User: What is the starting design, and how does it sit?

Model: It is a nanobody against a DUF4065 domain-containing protein from Bacillota. All structures and binding outcomes here are computed, not measured.

Target: MGNEYNVLDIAKYVIYYCTKKGYLITNLKLQKILYFIQAIFLVNTGSPCFKEEIEAWDFGPVVPEVYHEYKFFGNSNIFLEDEDIPYINKEDKKLMKSMIDECSDYSAAELVSLTHKQAPWKKAYKKYYNNVISKESIREYFED

Starting nanobody: EVQLVESGGGLVQAGGSLRLSCVASGINIWFREFAWYRQPPGNERDWVATIQAKDTDYADSVKGRFTVSRDNAKNTLYLQMNSLEPEDTATYYCWDDLKKIWGQGTLVTVSS

In silico complex, binder last:
């Protein structure tokens, strides 16, 4: 069986880890982190982290289900102190932490700018459309 | 802590080739933007090439002769320099724009 998680559980874990580490995170930055987590899973494990689709929006890749879950926060930072933390196996958690740590060096705007320059978003993006960024296009771009 | 270490420089005859390496530590090169610069003797540093994942860009003076690439498993960036000319003589530097970090540089001398 693949290591597929529910994307809302992954989003919750990302926010929890950021809170614990003191990394500030908004809904916008959360979307970019989820995109890069999916990318590293596709490249390093050969399987997606989550099955939910990623779409090409004006401000980069977005997982719509997660966007809508946290849109109440607007541009505010999101925190999760100590609640029902989803189960993620040890090896997958290491991979997620590594990617979250790396993304913490960037602002949300910097991550948006990176994704705008990269083929997966560029090839999928069309103004007024929410085209899917396919898992294969992501894998092809980031693999060696 | 972030470090960039260049190697592979040396003396080469005009028309020859060299491959420079930049080993990164403390950061992951996977999707991060890096650049190569060069400083000819007595001159300022000039931009040579930029790489972000598979996206590359080159200065006009090196386009078609130089190729930038990466090996994620080794956390290493490469600059393949072909058809070298005496004007390519410089100290070559790897640059992480986000952290504003230079490597120590590696000297390339192209003799006629």
């Amino acid at each position: 069986m693949g290591n597929e998680y529910n994307v809302l559980d992954i989003a919750k874990y990302v926010i929890y880890y950021c809170t614990k580490k003191g990394y500030l995170i908004t809904n916008l930055k959360l979307q970019k982190i989820l995109y890069f987590i999916q990318a590293i899973f596709l490249v390093n494990t050969g399987s997606p982290c989550f099955k939910e689709e990623i779409e090409a929006w004006d401000f980069g890749p977005v997982v719509p289900e997660v966007y809508h879950e946290y849109k109440f926060f607007g541009n505010s930072n999101i925190f999760l102190e100590d609640e029902d933390i989803p189960y993620i196996n040890k090896e997958d958690k290491k991979l997620m932490k590594s990617m979250i740590d790396e993304c913490s060096d960037y602002s949300a705007a910097e991550l948006v700018s990176l994704t705008h320059k990269q083929a997966p978003w560029k090839k999928a993006y069309k103004k007024y459309y929410n085209n899917v960024i396919s898992k294969e296009s992501i894998r092809e771009y980031f693999e060696d | 802590e972030v470090q960039l270490v260049e190697s592979g420089g040396g003396l080469v005859q005009a028309g020859g080739s060299l491959r420079l390496s930049c080993v990164a530590s403390g950061i992951n090169i996977w999707f991060r933007e890096f650049a190569w610069y060069r400083q000819p003797p007595g001159n300022e540093r000039d931009w040579v090439a930029t790489i972000q994942a598979k996206d590359t860009d080159y200065a006009d003076s090196v386009k078609g002769r130089f190729t930038v690439s990466r090996d994620n498993a080794k956390n290493t960036l490469y600059l393949q320099m072909n058809s070298l000319e005496p004007e390519d003589t410089a100290t070559y530097y790897c640059w992480d724009d986000l952290k504003k970090i230079w490597g120590q540089g590696t000297l390339v001398t192209v003799s006629s």

Numbering runs sequentially along each chain, not by an antibody scheme. The binder's CDR1 rests Trp30 and Phe31 on largely nonpolar target helices, CDR2 meets target Tyr141, CDR3 lies against target Asp105 and Tyr106, and the framework reaches target Asp144.

User: The first candidate is Asp55Tyr + Lys99His. Binder Asp55 hydrogen-bonds to target Tyr141, and Lys99 salt-bridges target Asp105. What happens?

Model: The pair is predicted to diminish binding. Tyr55 and His99 pack against target Tyr141 and Tyr106 respectively, which apparently does not make up for the lost polar bonds.

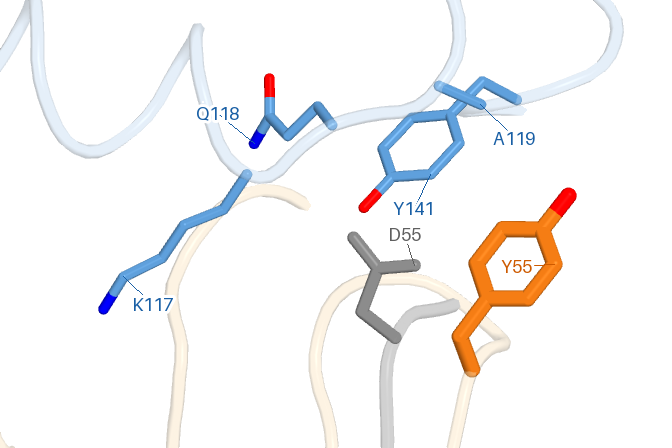
Asp55Tyr near target Tyr141, with the old side chain gray, the new one orange and target residues blue. Throughout, dashed lines are the polar contacts of just the one model drawn; only those that persist from model to model count as bonds in the text.

User: And Lys54Met? This CDR2 lysine lies against target Tyr141 and hydrogen-bonds to Glu140's backbone.

Model: Predicted binding diminishes. Methionine cannot donate that bond, but its placement is too uncertain to establish a cause.

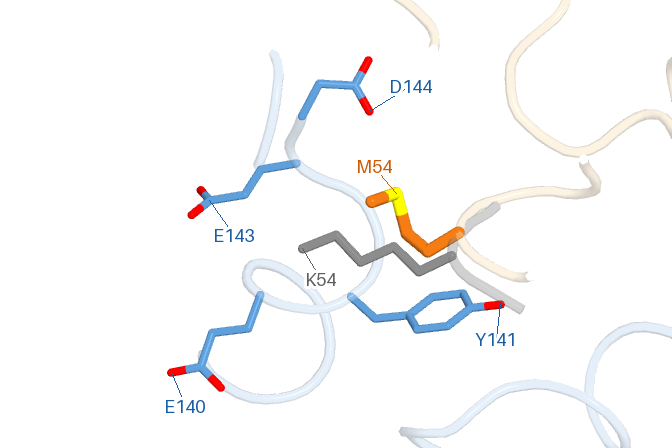
Lys54Met near target Glu140 and Tyr141.

User: What about Ile27Leu + Arg32Leu in CDR1? Ile27 grazes target Glu102, while Arg32 salt-bridges Glu102 and Asp105.

Model: Binding is predicted to stay about level, so the parent, the best design so far, remains. Leu27 stays peripheral, and Leu32 finds target Leu114, possibly offsetting the missing bridges.

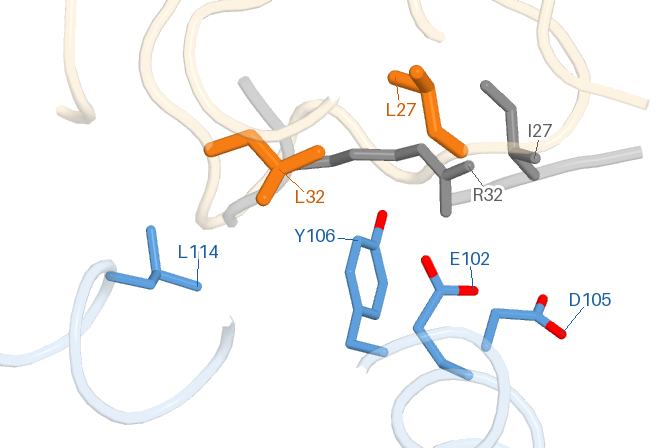
Ile27Leu + Arg32Leu near target Glu102, Asp105 and Leu114.

User: How about Lys99His alone, at the CDR3 bridge to target Asp105?

Model: Little change in binding is predicted. His99 only brushes Asp105, so the bridge looks dispensable, and the earlier loss probably involved Asp55Tyr.

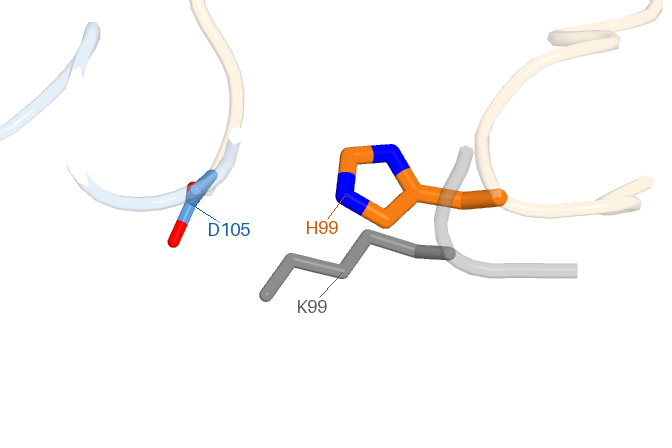
Lys99His beside target Asp105.

User: Next is Trp30Phe. The tryptophan contacts target Ala39, Ile40, Val43, Met99 and Phe142, and hydrogen-bonds to Phe142's backbone.

Model: This is predicted to boost binding greatly, and it becomes the parent. Phe30 keeps that packing without the hydrogen bond. The smaller ring may let the loop settle, since binder Phe31 now reaches target Cys103 and Leu111, and binder Asn28 bonds to target Ser98.

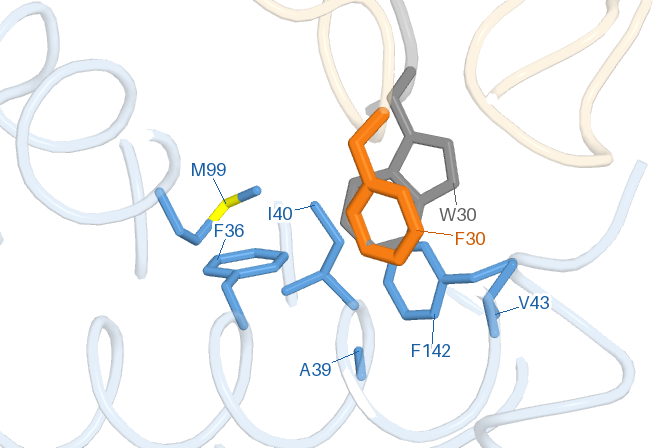
Trp30Phe among target Ala39, Ile40, Val43, Met99 and Phe142.

User: Then Phe31Met + Leu98Lys? Phe31 nestles among target residues including Phe36, Met99, Leu111 and Leu114. CDR3's Leu98 touches target Asp105 and Tyr106.

Model: Together they boost predicted binding, and both carry forward. Met31 covers a smaller patch, including target Phe36 and Cys103. Lys98 retains the packing, bonds to target Asp105's backbone and salt-bridges Glu110. A positive charge plausibly suits this acidic edge, though neither swap is isolated.

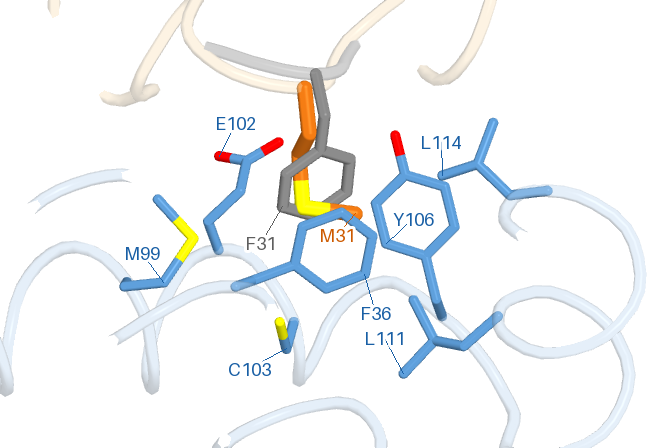
Phe31Met near target Phe36, Cys103 and Tyr106.

User: What does Phe30Glu do, where the ring sits between target Ile40, Val43 and their neighbors?

Model: It is predicted to diminish binding sharply. Glu30 merely skims target Asn44 and Phe142, probably because burying a charge in this oily pocket is costly.

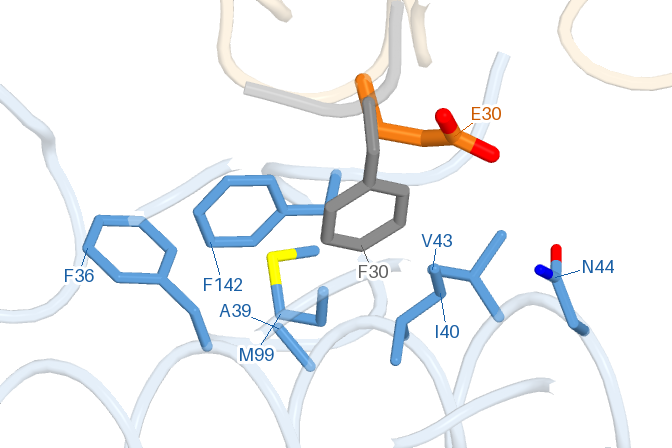
Phe30Glu near target Ile40, Asn44 and Phe142.

User: And Phe30Met + Met31Tyr? Phe30 fills that pocket, while Met31 touches target Phe36, Glu102, Cys103 and Tyr106.

Model: Predicted binding diminishes greatly. Met30 loses target Met99, and Tyr31 hydrogen-bonds to target Glu102 but leaves Cys103 and Tyr106. Shape may matter beyond hydrophobicity, although either swap could be responsible.

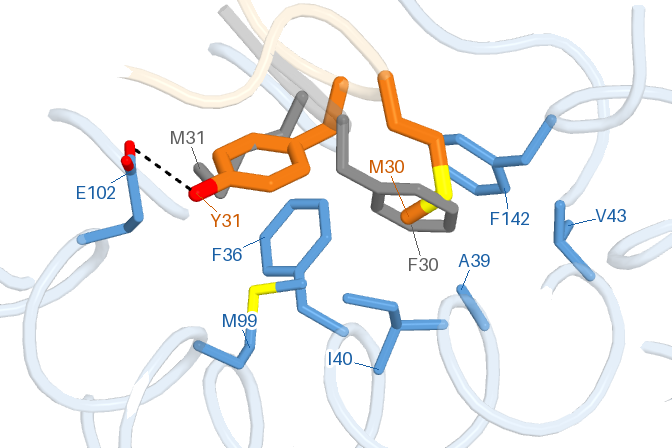
Phe30Met + Met31Tyr near target Phe36, Met99 and Glu102.

User: What of Lys54Tyr? The lysine now bonds to the target backbone at Glu140, Tyr141 and Glu143.

Model: Binding is predicted to diminish steeply. Tyr54 packs against target Tyr141 and Glu143, but of those bonds keeps only the one to Glu143. Since methionine also lost ground, this acidic tail seems to prefer a flexible, positive donor.

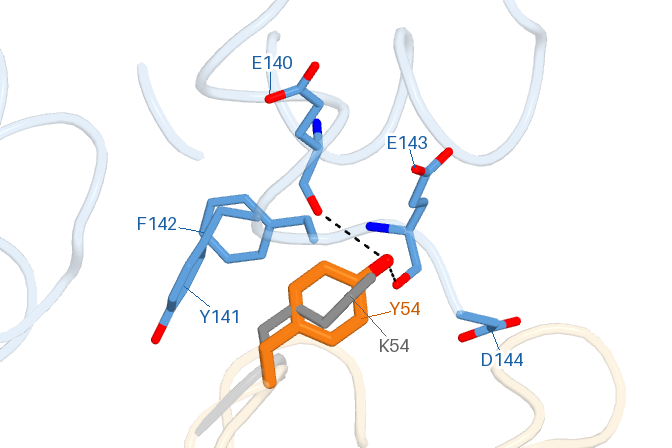
Lys54Tyr near target Glu140, Tyr141 and Glu143.

User: How does Phe30Pro + Arg32Glu fare, changing the pocket ring and the bridges to target Glu102 and Asp105?

Model: The combination is predicted to diminish binding severely. Neither new residue can be placed reliably. Proline might underfill the pocket and glutamate might repel the target's acids, but that is conjecture.

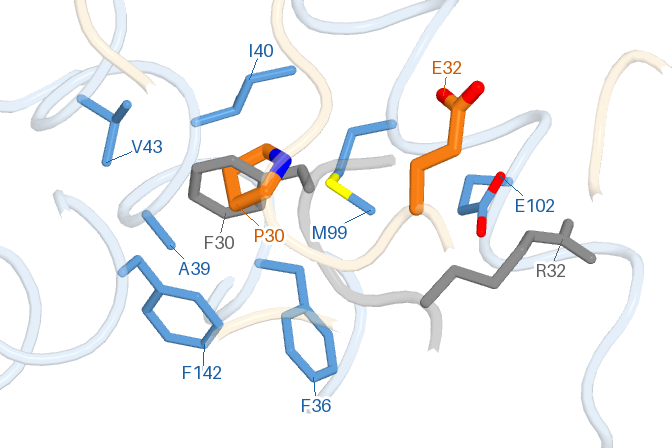
Phe30Pro + Arg32Glu near target Ile40, Glu102 and Phe142.

User: And Lys98Glu, where the lysine engages target Asp105, Tyr106 and Glu110?

Model: The reversal diminishes predicted binding. Glu98 hardly reaches Asp105 and forfeits the bonds, consistent with repulsion between acids.

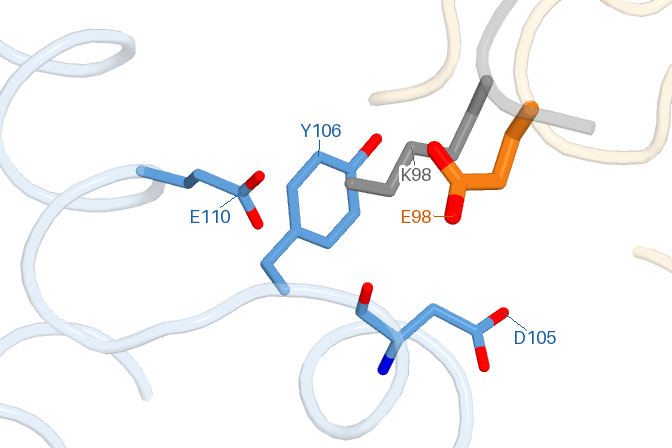
Lys98Glu near target Asp105, Tyr106 and Glu110.

User: What about Arg32Ala, at the bridges to target Glu102 and Asp105?

Model: Predicted binding holds roughly steady, and the parent stays. Ala32 just grazes target Tyr106, while binder Lys99 picks up a bridge to Glu102, perhaps compensating. As with leucine, the arginine appears replaceable.

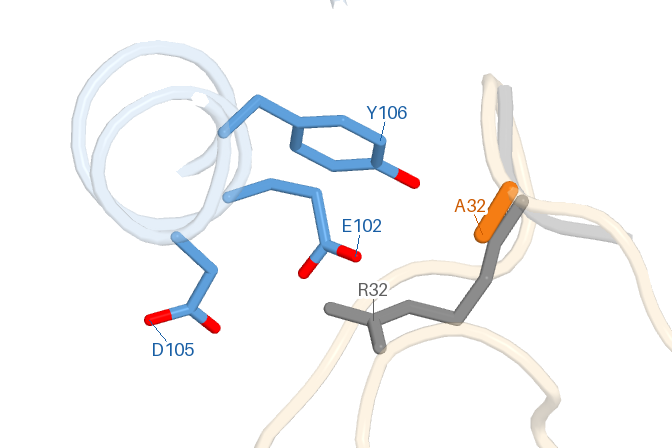
Arg32Ala near target Glu102, Asp105 and Tyr106.

User: Next is Asn28Tyr + Phe30Lys. Asn28 hydrogen-bonds to target Ser98 and Glu102, and Phe30 occupies the pocket.

Model: These swaps are predicted to diminish binding heavily. Tyr28 makes only glancing contact with target Glu102. Lys30 bonds to target Tyr141's backbone and touches Phe142, leaving the rest of the pocket, which probably disfavors either charge.

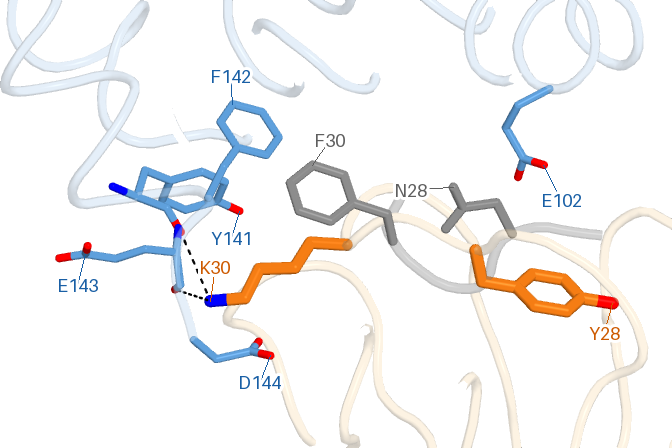
Asn28Tyr + Phe30Lys near target Glu102, Tyr141 and Phe142, with the old binder laid onto the new pose.

User: And Phe30Pro + Lys98Ala, replacing the pocket ring and the partner of target Asp105 and Glu110?

Model: Predicted binding diminishes by a wide margin. Pro30 scarcely meets target Phe142, and Ala98 keeps only target Tyr106. Losing both nonpolar packing and polar bonds likely explains it.

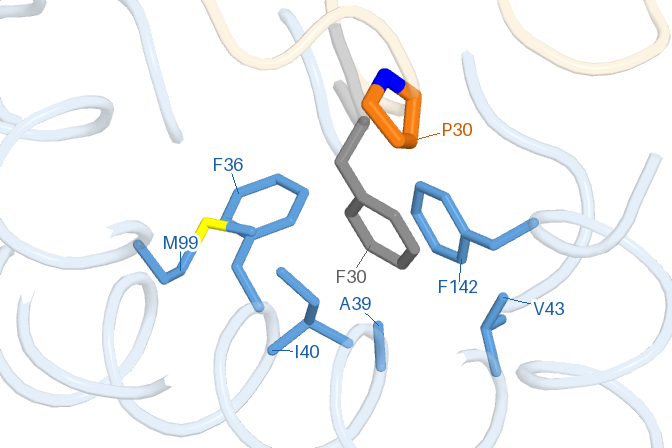
Phe30Pro near target Ile40, Val43 and Phe142.

User: How about Ile27Val + Lys98Arg? Ile27 skims target Glu102, and Lys98 bonds to target Asp105 and Glu110.

Model: Binding is predicted to be about the same, so neither is adopted. Val27 remains marginal. Arg98 preserves lysine's contacts and also salt-bridges Asp105, suggesting either positive side chain serves.

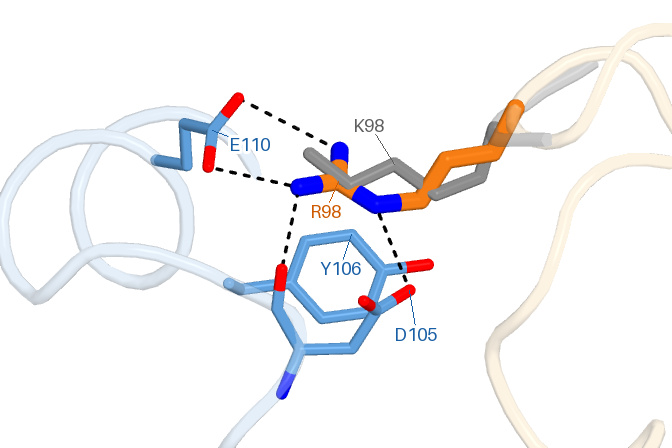
Lys98Arg near target Asp105, Tyr106 and Glu110.

User: What about Gln52Val + Lys98Pro? CDR2's Gln52 bonds through its backbone to target Tyr141, and Lys98 holds the acidic edge.

Model: They are predicted to diminish binding. Val52 keeps the backbone bond, whereas Pro98 retains only target Tyr106, making the loss of lysine's bonds the likelier cause.

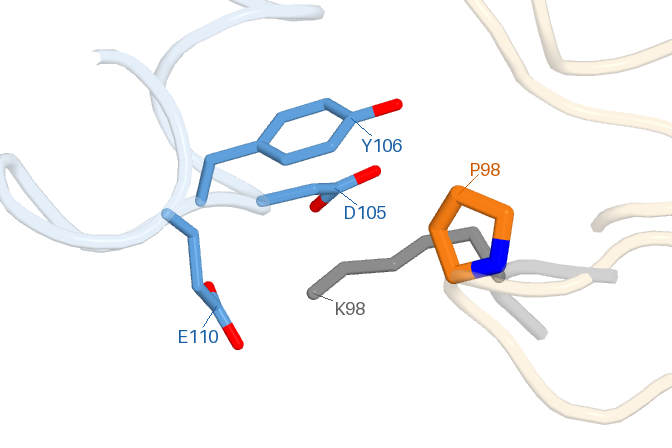
Lys98Pro near target Asp105, Tyr106 and Glu110.

User: And Asn28Ile + Ala53Val? Asn28 bonds to target Ser98 and Glu102, while CDR2's Ala53 touches target Tyr141 and Phe142.

Model: The pair is predicted to boost binding and becomes the parent. Ile28 packs against target Ser98, Met99 and Glu102, Val53 keeps both aromatic neighbors, and binder Met31 gains target Met99. Extra nonpolar contact may outweigh the lost hydrogen bonds, though the credit cannot be divided.

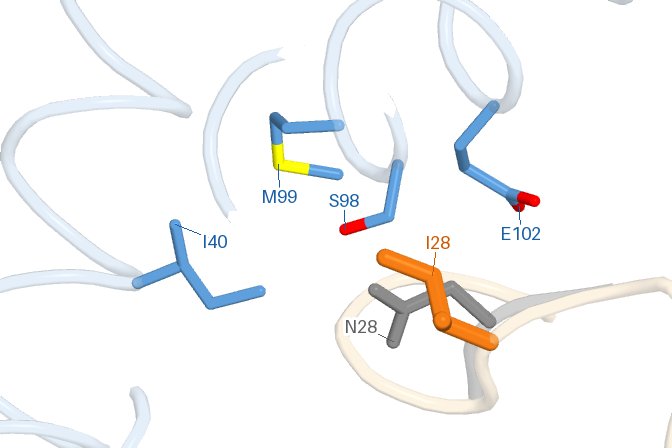
Asn28Ile near target Ser98, Met99 and Glu102.

User: Which design is best overall?

Model: The one carrying Asn28Ile + Trp30Phe + Phe31Met + Ala53Val + Leu98Lys. It is predicted to bind far better than the start, with a confidently modelled interface.

Final nanobody: EVQLVESGGGLVQAGGSLRLSCVASGIIIFMREFAWYRQPPGNERDWVATIQVKDTDYADSVKGRFTVSRDNAKNTLYLQMNSLEPEDTATYYCWDDKKKIWGQGTLVTVSS

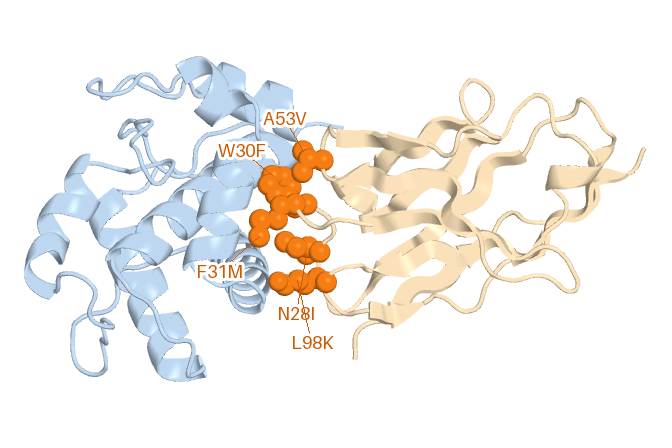
The final complex, with the target pale blue, the binder pale orange and side chains that differ from the start as orange spheres.

User: What does this target want from a binder?

Model: Above all, the predictions favor phenylalanine at binder position 30, in the pocket of target Ala39, Ile40, Val43, Met99 and Phe142. Around it they favor nonpolar Ile28, Met31 and Val53, though each arrived in a paired swap.

At the acidic edges, they favor lysine at binder 54 for the target's tail, and lysine or arginine at binder 98 for target Asp105 and Glu110. Binder Asp55, bonded to target Tyr141, seems worth keeping, while binder positions 27, 32 and 99 tolerate some change.

They disfavor tryptophan or glutamate at binder 30, and probably lysine, proline or methionine there too. They also argue against methionine or tyrosine at 54, and against giving up the positive charge at 98.